Interviewer: What is the target, and where does the binder sit on it?

Designer: It is a T9SS type A sorting domain-containing protein from an uncultured Chryseobacterium, possibly just one domain. A nanobody sits across its strands and neighbouring loops, on a surface mixing hydrophobic and charged side chains. Every structure and effect here is computed, not measured.

Interviewer: The target sequence is MRRTILATNDVKADADNWVIYPNPSSAGEKLYIKTKNSRNLTVTVSDMSGRVIEKPSLSEEGNGTLRINHHLEKGVYMLQVSDGKESKSSKLIIK

The starting nanobody, our initial reference, is QVQLQESGGGLVQAGGSLRLSCAASGNIDSILGMGWYRQAPGKEREFVAAIFWDDDREYADSVKGRFTISRDNAKNTVYLQMNSLKPEDTAVYYCASGNQDYWGQGTQVTVSS

Predicted starting complex, target first:
Amino acid sequence: MRRTILATNDVKADADNWVIYPNPSSAGEKLYIKTKNSRNLTVTVSDMSGRVIEKPSLSEEGNGTLRINHHLEKGVYMLQVSDGKESKSSKLIIK
Amino acid sequence: QVQLQESGGGLVQAGGSLRLSCAASGNIDSILGMGWYRQAPGKEREFVAAIFWDDDREYADSVKGRFTISRDNAKNTVYLQMNSLKPEDTAVYYCASGNQDYWGQGTQVTVSS
């Protein structure tokens, strides 16, 4: 076990592997991932309490774009994208 | 780290045009794209347009055909050309990195009827 006393974590100059858009998104509007590498991507959507709501399928749209086939109602969610090596969560707003 | 600075906002009559600029500096190779967002008083921020590393471009439905996003890599600047402006386009316009980790301070666009 190791205590972290330095601010090394806040030096993360993120080289993002993917972008999610649009965010905010309207209910019924299509939601996408734009990525340099679409292999092995998975998406998990959780509510703000951490309860998993949905693991939507992804559809290839071409040119590094995947559609997130979600059925989310209006709300605020945490959307986690993973490629098996890295994982990143971001807030998703459906309005 | 990345710094973003918007410019080009102002007052314009409906039907008019404006071009916004977003100059980027710092570690700009670490981001996958740039986007424009806007927020009108009393409303939530909304997506307007994005341009990605491969020059792919996306627009909100409300601005398609009227707004064009572009960039000049030599100047590290992204542009939003806004044509056929409507009073509903009145907002503070922000540029942001693709995953919204970095934001500019915003520039006001006011479209009078």

How do they meet?

Designer: Numbering each chain sequentially, binder Leu32 in CDR1 lies against target residues Asp16 to Val19. In CDR2, Phe52, Trp53, Asp54, Asp56 and Glu58 cover target Val19, Tyr21, Lys34 to Lys36, and Asn63. Framework Phe47 touches target Pro22, while Asn99 and Gln100 in CDR3 supply hydrogen bonds.

Interviewer: Is binding lower or higher after E58Y/Q100P?

Designer: Lower, as predicted. Binder Tyr58 keeps the contact with target Tyr21 and adds Tyr32. But proline cannot reproduce Gln100's hydrogen bond to the target Asn23 backbone, and as the pose shifts, binder Leu32 leaves target Trp18 and Val19. Those losses may outweigh the added packing.

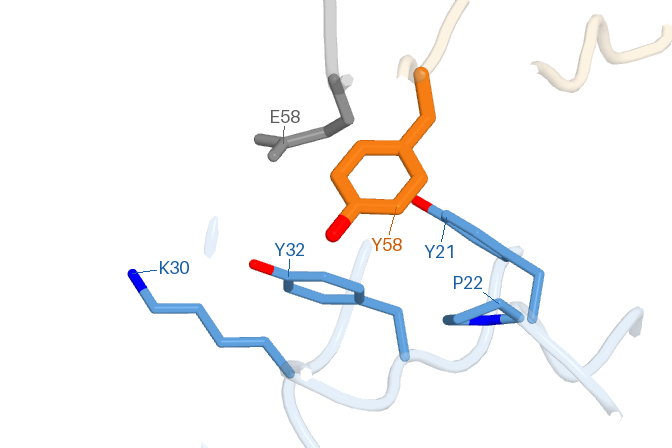
E58Y near target Tyr21, Pro22 and Tyr32, with the old side chain gray, the new one orange and target residues blue. These views use one predicted model apiece and draw its polar contacts as dashes; the text goes by what most predictions agree on, which may be fewer bonds.

Interviewer: Is the effect of W53L/N99F on affinity positive, negative or null?

Designer: Strongly negative in the prediction, with no reliable pose. Binder Trp53 spans target Lys34, Thr35 and Lys36, and leucine offers less surface. Phenylalanine cannot make Asn99's side-chain hydrogen bonds, which in the reference reach target Asp16 and the Trp18 backbone. Either replacement could be responsible.

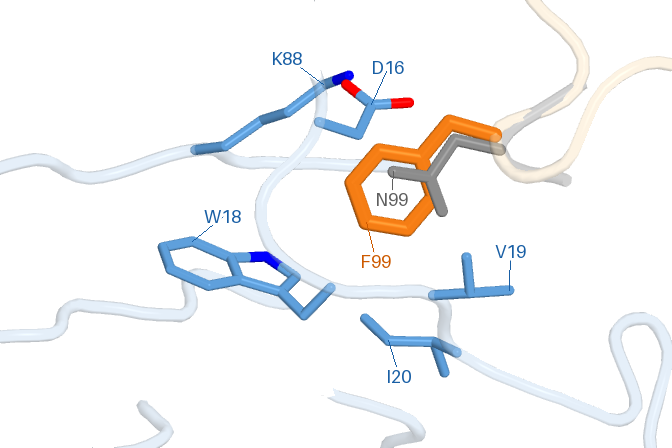
N99F, laid onto the reference pose, near target Asp16, Trp18 and Val19.

Interviewer: True or false: with S30E/D54S, the nanobody no longer binds as well as the reference.

Designer: True, it is predicted to bind less well, and its placement is uncertain. Binder Ser30 grazes target Asp14, Ala15 and Asp16, so glutamate might meet repulsion there. Serine also lacks the charge for binder Asp54's salt bridge to target Lys34.

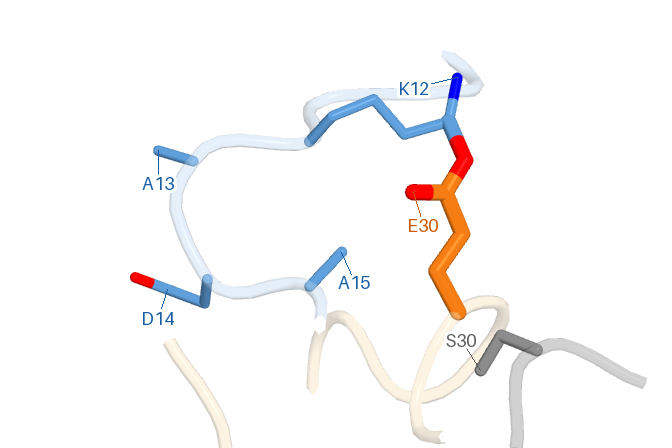
S30E near target Lys12, Ala13, Asp14 and Ala15.

Interviewer: Would you call D54W/E58W better, worse or a tie?

Designer: Far worse, as modelled. Binder Asp54 pairs with target Lys34, and Glu58 rests on target Tyr21. Two tryptophans remove that charge pairing and may crowd CDR2, though no trustworthy pose emerges to show it.

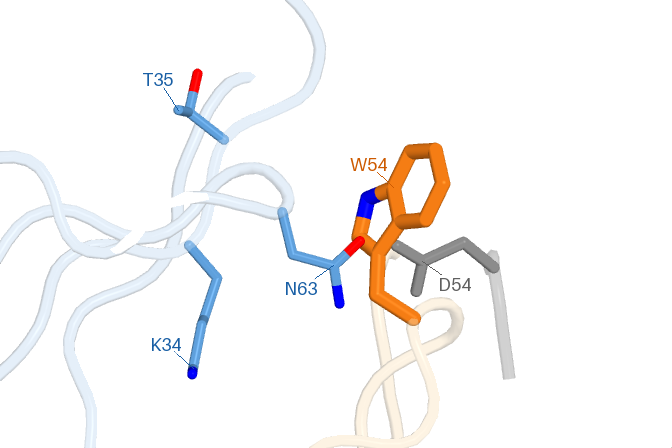
D54W near target Lys34, Thr35 and Asn63.

Interviewer: Would you expect D54T/D56L to destabilise the complex?

Designer: Yes, severely, and the nanobody finds no convincing position. Both binder aspartates form salt bridges with target Lys34, and Asp56 also hydrogen-bonds to target Asn63. Threonine and leucine would leave the lysine without either partner, a plausible cause.

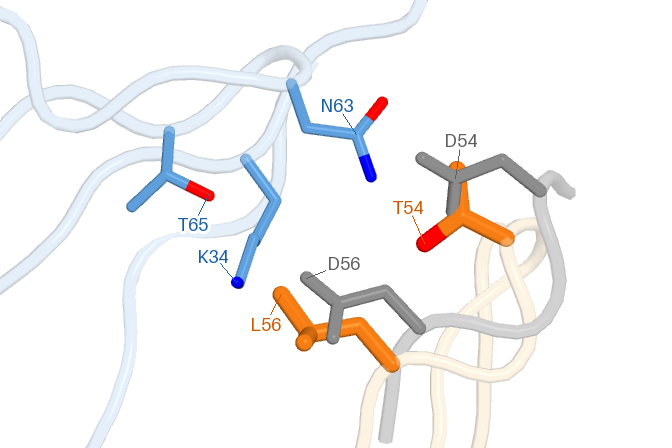
D54T/D56L near target Lys34, Asn63 and Thr65.

Interviewer: Does binding rise or fall with W53E/E58I?

Designer: It is predicted to fall sharply, leaving the pose unresolved. Glutamate might seem suited to target Lys34 and Lys36, but binder Trp53 packs along them, and lysine's long hydrocarbon stem can favor a ring. Isoleucine also changes the binder side chain facing target Tyr21, so blame cannot be assigned.

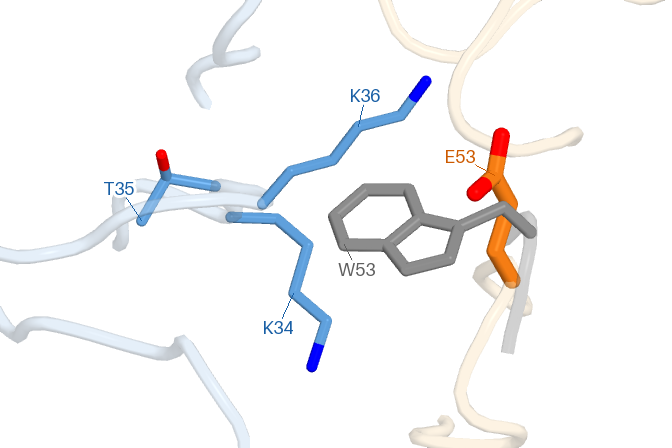
W53E near target Lys34, Thr35 and Lys36.

Interviewer: What is the effect of L32N/F52Y on affinity?

Designer: The computed effect is strongly negative, without a dependable pose. Asparagine puts a polar group where binder Leu32 meets target Asp16 to Val19. Tyrosine adds a hydroxyl where binder Phe52 nestles among target Val19, Tyr21 and Lys34, and burying it could be costly.

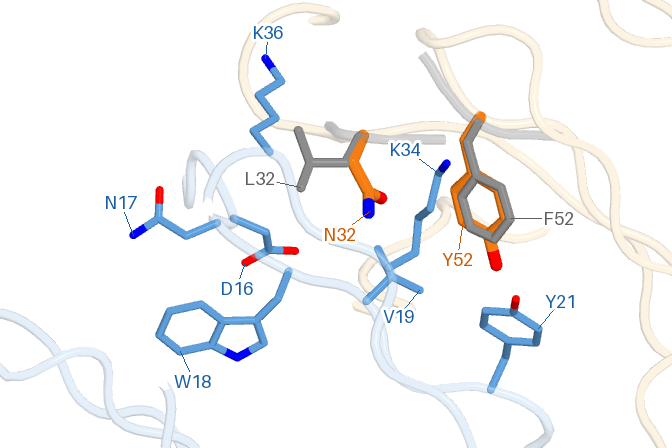
L32N/F52Y, laid onto the reference pose, near target Trp18, Val19, Tyr21 and Lys34.

Interviewer: With L32D/E58Y, the nanobody binds less well than the reference. True or false?

Designer: False; predicted binding is far better, and this becomes the reference. Binder Asp32 trades leucine's packing for a salt bridge to target Lys36. Binder Tyr58 extends from target Tyr21 to Pro22 and Tyr32, all rings that suit an aromatic partner. The pose shifts, costing binder Asn99 its hydrogen bond to the target Trp18 backbone. Since E58Y also appears in the weaker E58Y/Q100P variant, its companion evidently matters.

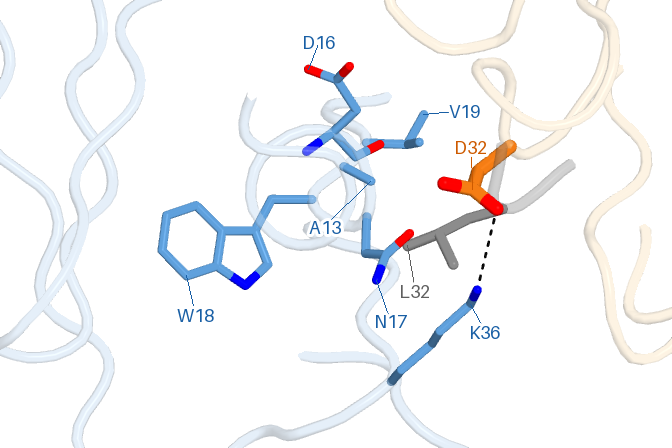
L32D near target Asp16, Trp18, Val19 and Lys36.

Interviewer: How would you tag D56E/N99Y: better, worse or tie?

Designer: Much worse by prediction, with no credible pose. Glutamate keeps binder Asp56's charge but is longer, perhaps spoiling the fit to target Lys34 and Asn63. Binder Asn99 now only brushes target Asp16, Val19 and Lys88, yet there may be no room for tyrosine.

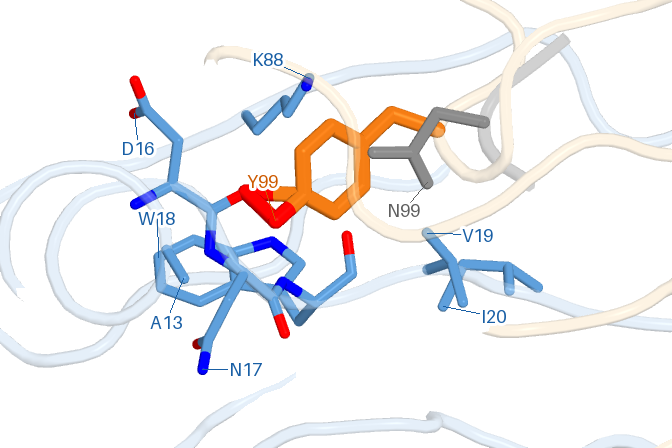
N99Y near target Asp16, Val19 and Lys88.

Interviewer: Is S30T/W53R likely to destabilise the complex?

Designer: Yes, it is likely much less stable, and the docking is uncertain. Threonine is a modest change where binder Ser30 skims target Asp16. Arginine replaces binder Trp53's ring with a positive charge beside target Lys34 and Lys36, making it the likelier, though unproven, cause.

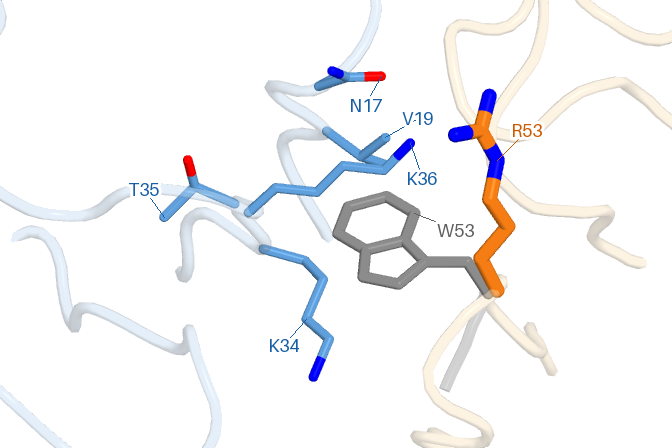
W53R, laid onto the reference pose, near target Lys34, Thr35 and Lys36.

Interviewer: Is binding lower or higher after D54N/Y58V?

Designer: Predicted binding is much lower. Binder Asp54 has a salt bridge to target Lys34 and a hydrogen bond to Asn63; neutral asparagine hardly reaches either. Binder Val58 retains target Tyr21 but loses Pro22 and Tyr32, and the pose moves. Both losses may contribute.

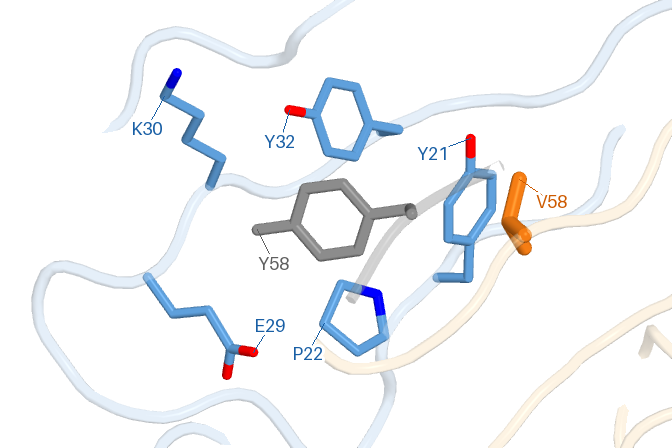
Y58V near target Tyr21, Pro22 and Tyr32.

Interviewer: Is the effect of G33A/G98L positive, negative or null?

Designer: Positive for predicted affinity, so both replacements carry forward. In CDR3, Gly98 scarcely meets target Val19, whereas leucine packs against it in an adjusted pose, a natural hydrophobic pairing. Binder position 33 has no steady target contact before or after. Alanine might steady CDR1, but this step cannot separate the two effects.

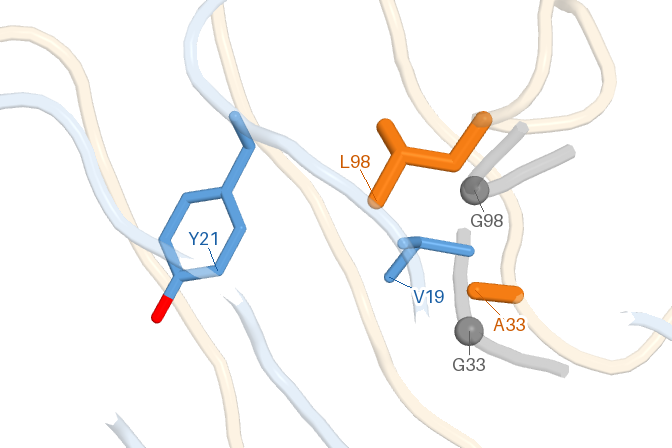
G33A/G98L near target Val19 and Tyr21.

Interviewer: True or false: F52L/L98S weakens binding.

Designer: True, and greatly so in the prediction. Binder Leu52 keeps target Val19 and Lys34 but loses Tyr21, while Ser98 only grazes Val19. The nanobody shifts, and its Tyr58 leaves target Pro22 and Tyr32. A new salt bridge from binder Glu46 to target Lys95 and a hydrogen bond from Tyr58 to target Thr65 apparently cannot repay the lost packing.

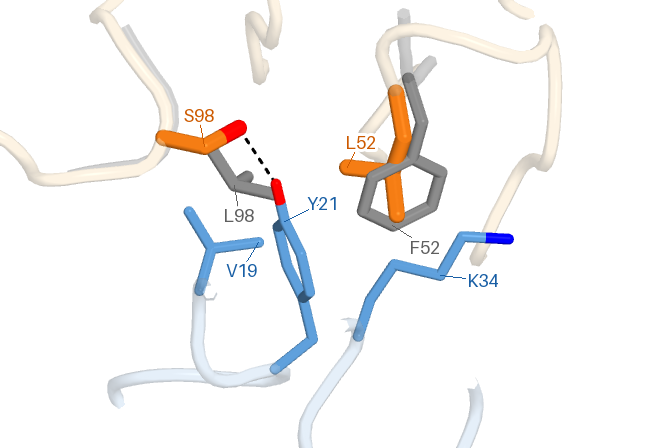
F52L/L98S near target Val19, Tyr21 and Lys34.

Interviewer: Is D32G/D54S better, worse or a tie?

Designer: About a tie in predicted binding, so the reference stays. The pose shifts, binder Gly32 loses the salt bridge to target Lys36, and Ser54 gives up the bonds to target Lys34 and Asn63. The contacts do not explain the tie, but it suggests neither aspartate is indispensable in this design.

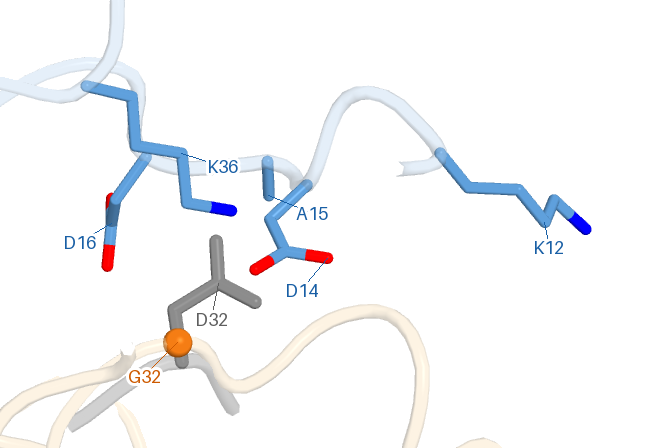
D32G near target Asp14, Asp16 and Lys36.

Interviewer: Would you expect I31V/R57T to destabilise the complex?

Designer: No, it is likely stabilised, and this variant becomes the reference. Neither binder position touches the target steadily, before or after, so contacts offer no explanation. A smaller side chain in CDR1 or less positive charge in CDR2 might help indirectly.

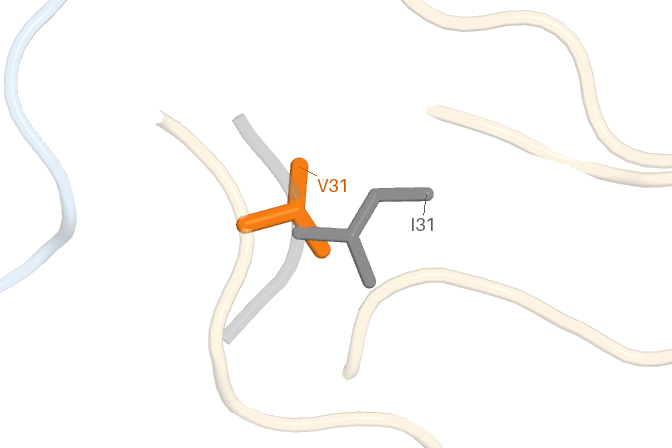
I31V, with no target residue close enough to be drawn.

Interviewer: Does Y58E/L98G make binding lower or higher?

Designer: Lower, according to the prediction. These replacements restore two starting residues. Binder Glu58 keeps target Tyr21 but loses Pro22 and Tyr32, and Gly98 gives up the packing on target Val19. The shifted binder gains a backbone hydrogen bond from Arg45 to target Lys95 and contact between Trp53 and target Trp18, but its Asp54 loses target Asn63. The larger side chains seem useful, at least together.

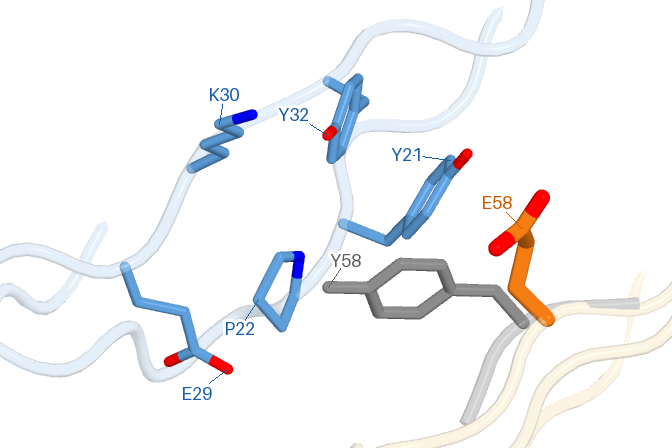
Y58E near target Tyr21, Pro22 and Tyr32.

Interviewer: Is D32E/D54Y positive, negative or null for affinity?

Designer: Negative, as computed. Binder Glu32 preserves the salt bridge to target Lys36, while Tyr54 loses target Lys34 and Asn63 and finds no steady partner. That points toward position 54, but serine there is tolerated alongside Gly32, so tyrosine's bulk or glutamate's extra length may matter more than the missing bonds.

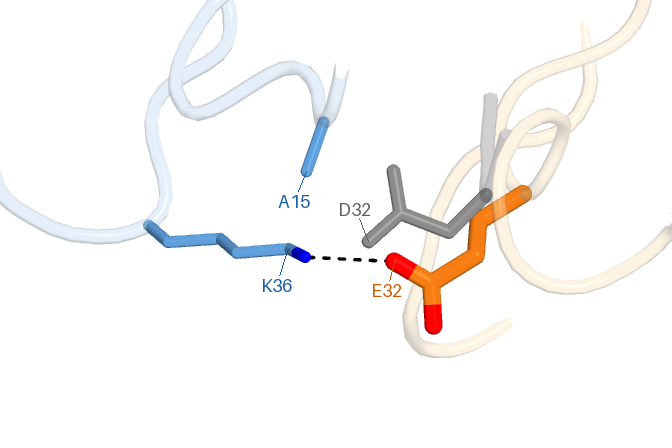
D32E near target Ala15 and Lys36.

Interviewer: True or false: with S30Y/A33P, the nanobody no longer matches the reference.

Designer: True, it is expected to bind less well. In the reference, binder Ser30 touches target Ala13 and binder Ala33 now meets target Val19. Tyrosine loses the first contact, while proline keeps the second. The pose shifts and binder Asp32 loses its salt bridge to target Lys36, perhaps because bulk or backbone rigidity reshapes CDR1.

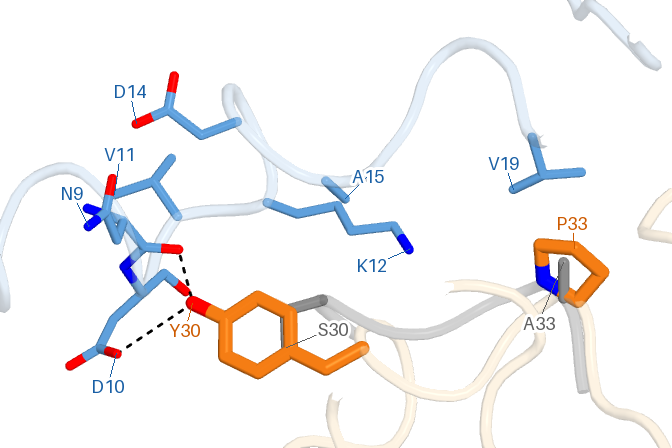
S30Y/A33P near target Lys12, Asp14, Ala15 and Val19.

Interviewer: Which design is best overall?

Designer: The one carrying I31V/L32D/G33A/R57T/E58Y/G98L. It has a confidently modelled interface and is predicted to bind far better than the start.

Its sequence is QVQLQESGGGLVQAGGSLRLSCAASGNIDSVDAMGWYRQAPGKEREFVAAIFWDDDTYYADSVKGRFTISRDNAKNTVYLQMNSLKPEDTAVYYCASLNQDYWGQGTQVTVSS

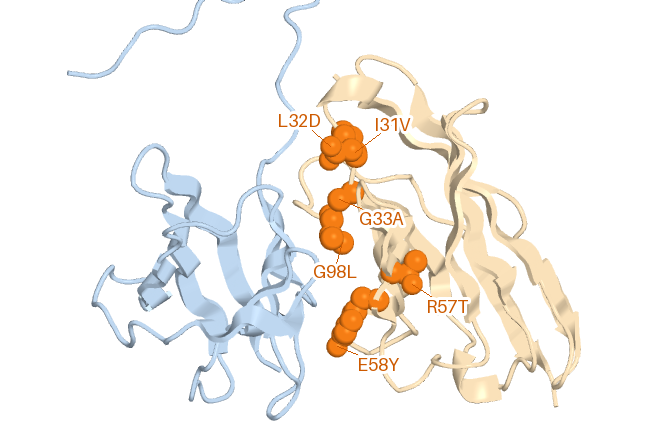
The final complex, with the target pale blue, the binder pale orange and side chains that differ from the start as orange spheres.

Interviewer: What does this target want from a binder?

Designer: The predictions favor broad hydrophobic packing bordered by short acidic side chains. Binder Phe52 and Leu98 cover target Val19, helped by Ala33. Aromatic rings at binder positions 47, 52 and 58 meet the patch of target Tyr21, Pro22 and Tyr32, and binder Trp53 lies along target Lys34 to Lys36.

Binder Asp54 and Asp56 pair with target Lys34 and Asn63, and Asp32 with target Lys36, although Asp32 and Asp54 can be exchanged together for small neutral residues at little predicted cost. Binder Asn99 and Gln100 add hydrogen bonds to target Asp16 and the Asn23 backbone. Val31 and Thr57 are favored as a pair without steady contact.

The predictions argue against shrinking the side chains at binder positions 52, 58 and 98, replacing Trp53 or Asp56, putting large rings at 30, 54 or 99, and introducing proline at 33 or 100. Because every replacement comes paired with another, these preferences are inferences rather than isolated effects.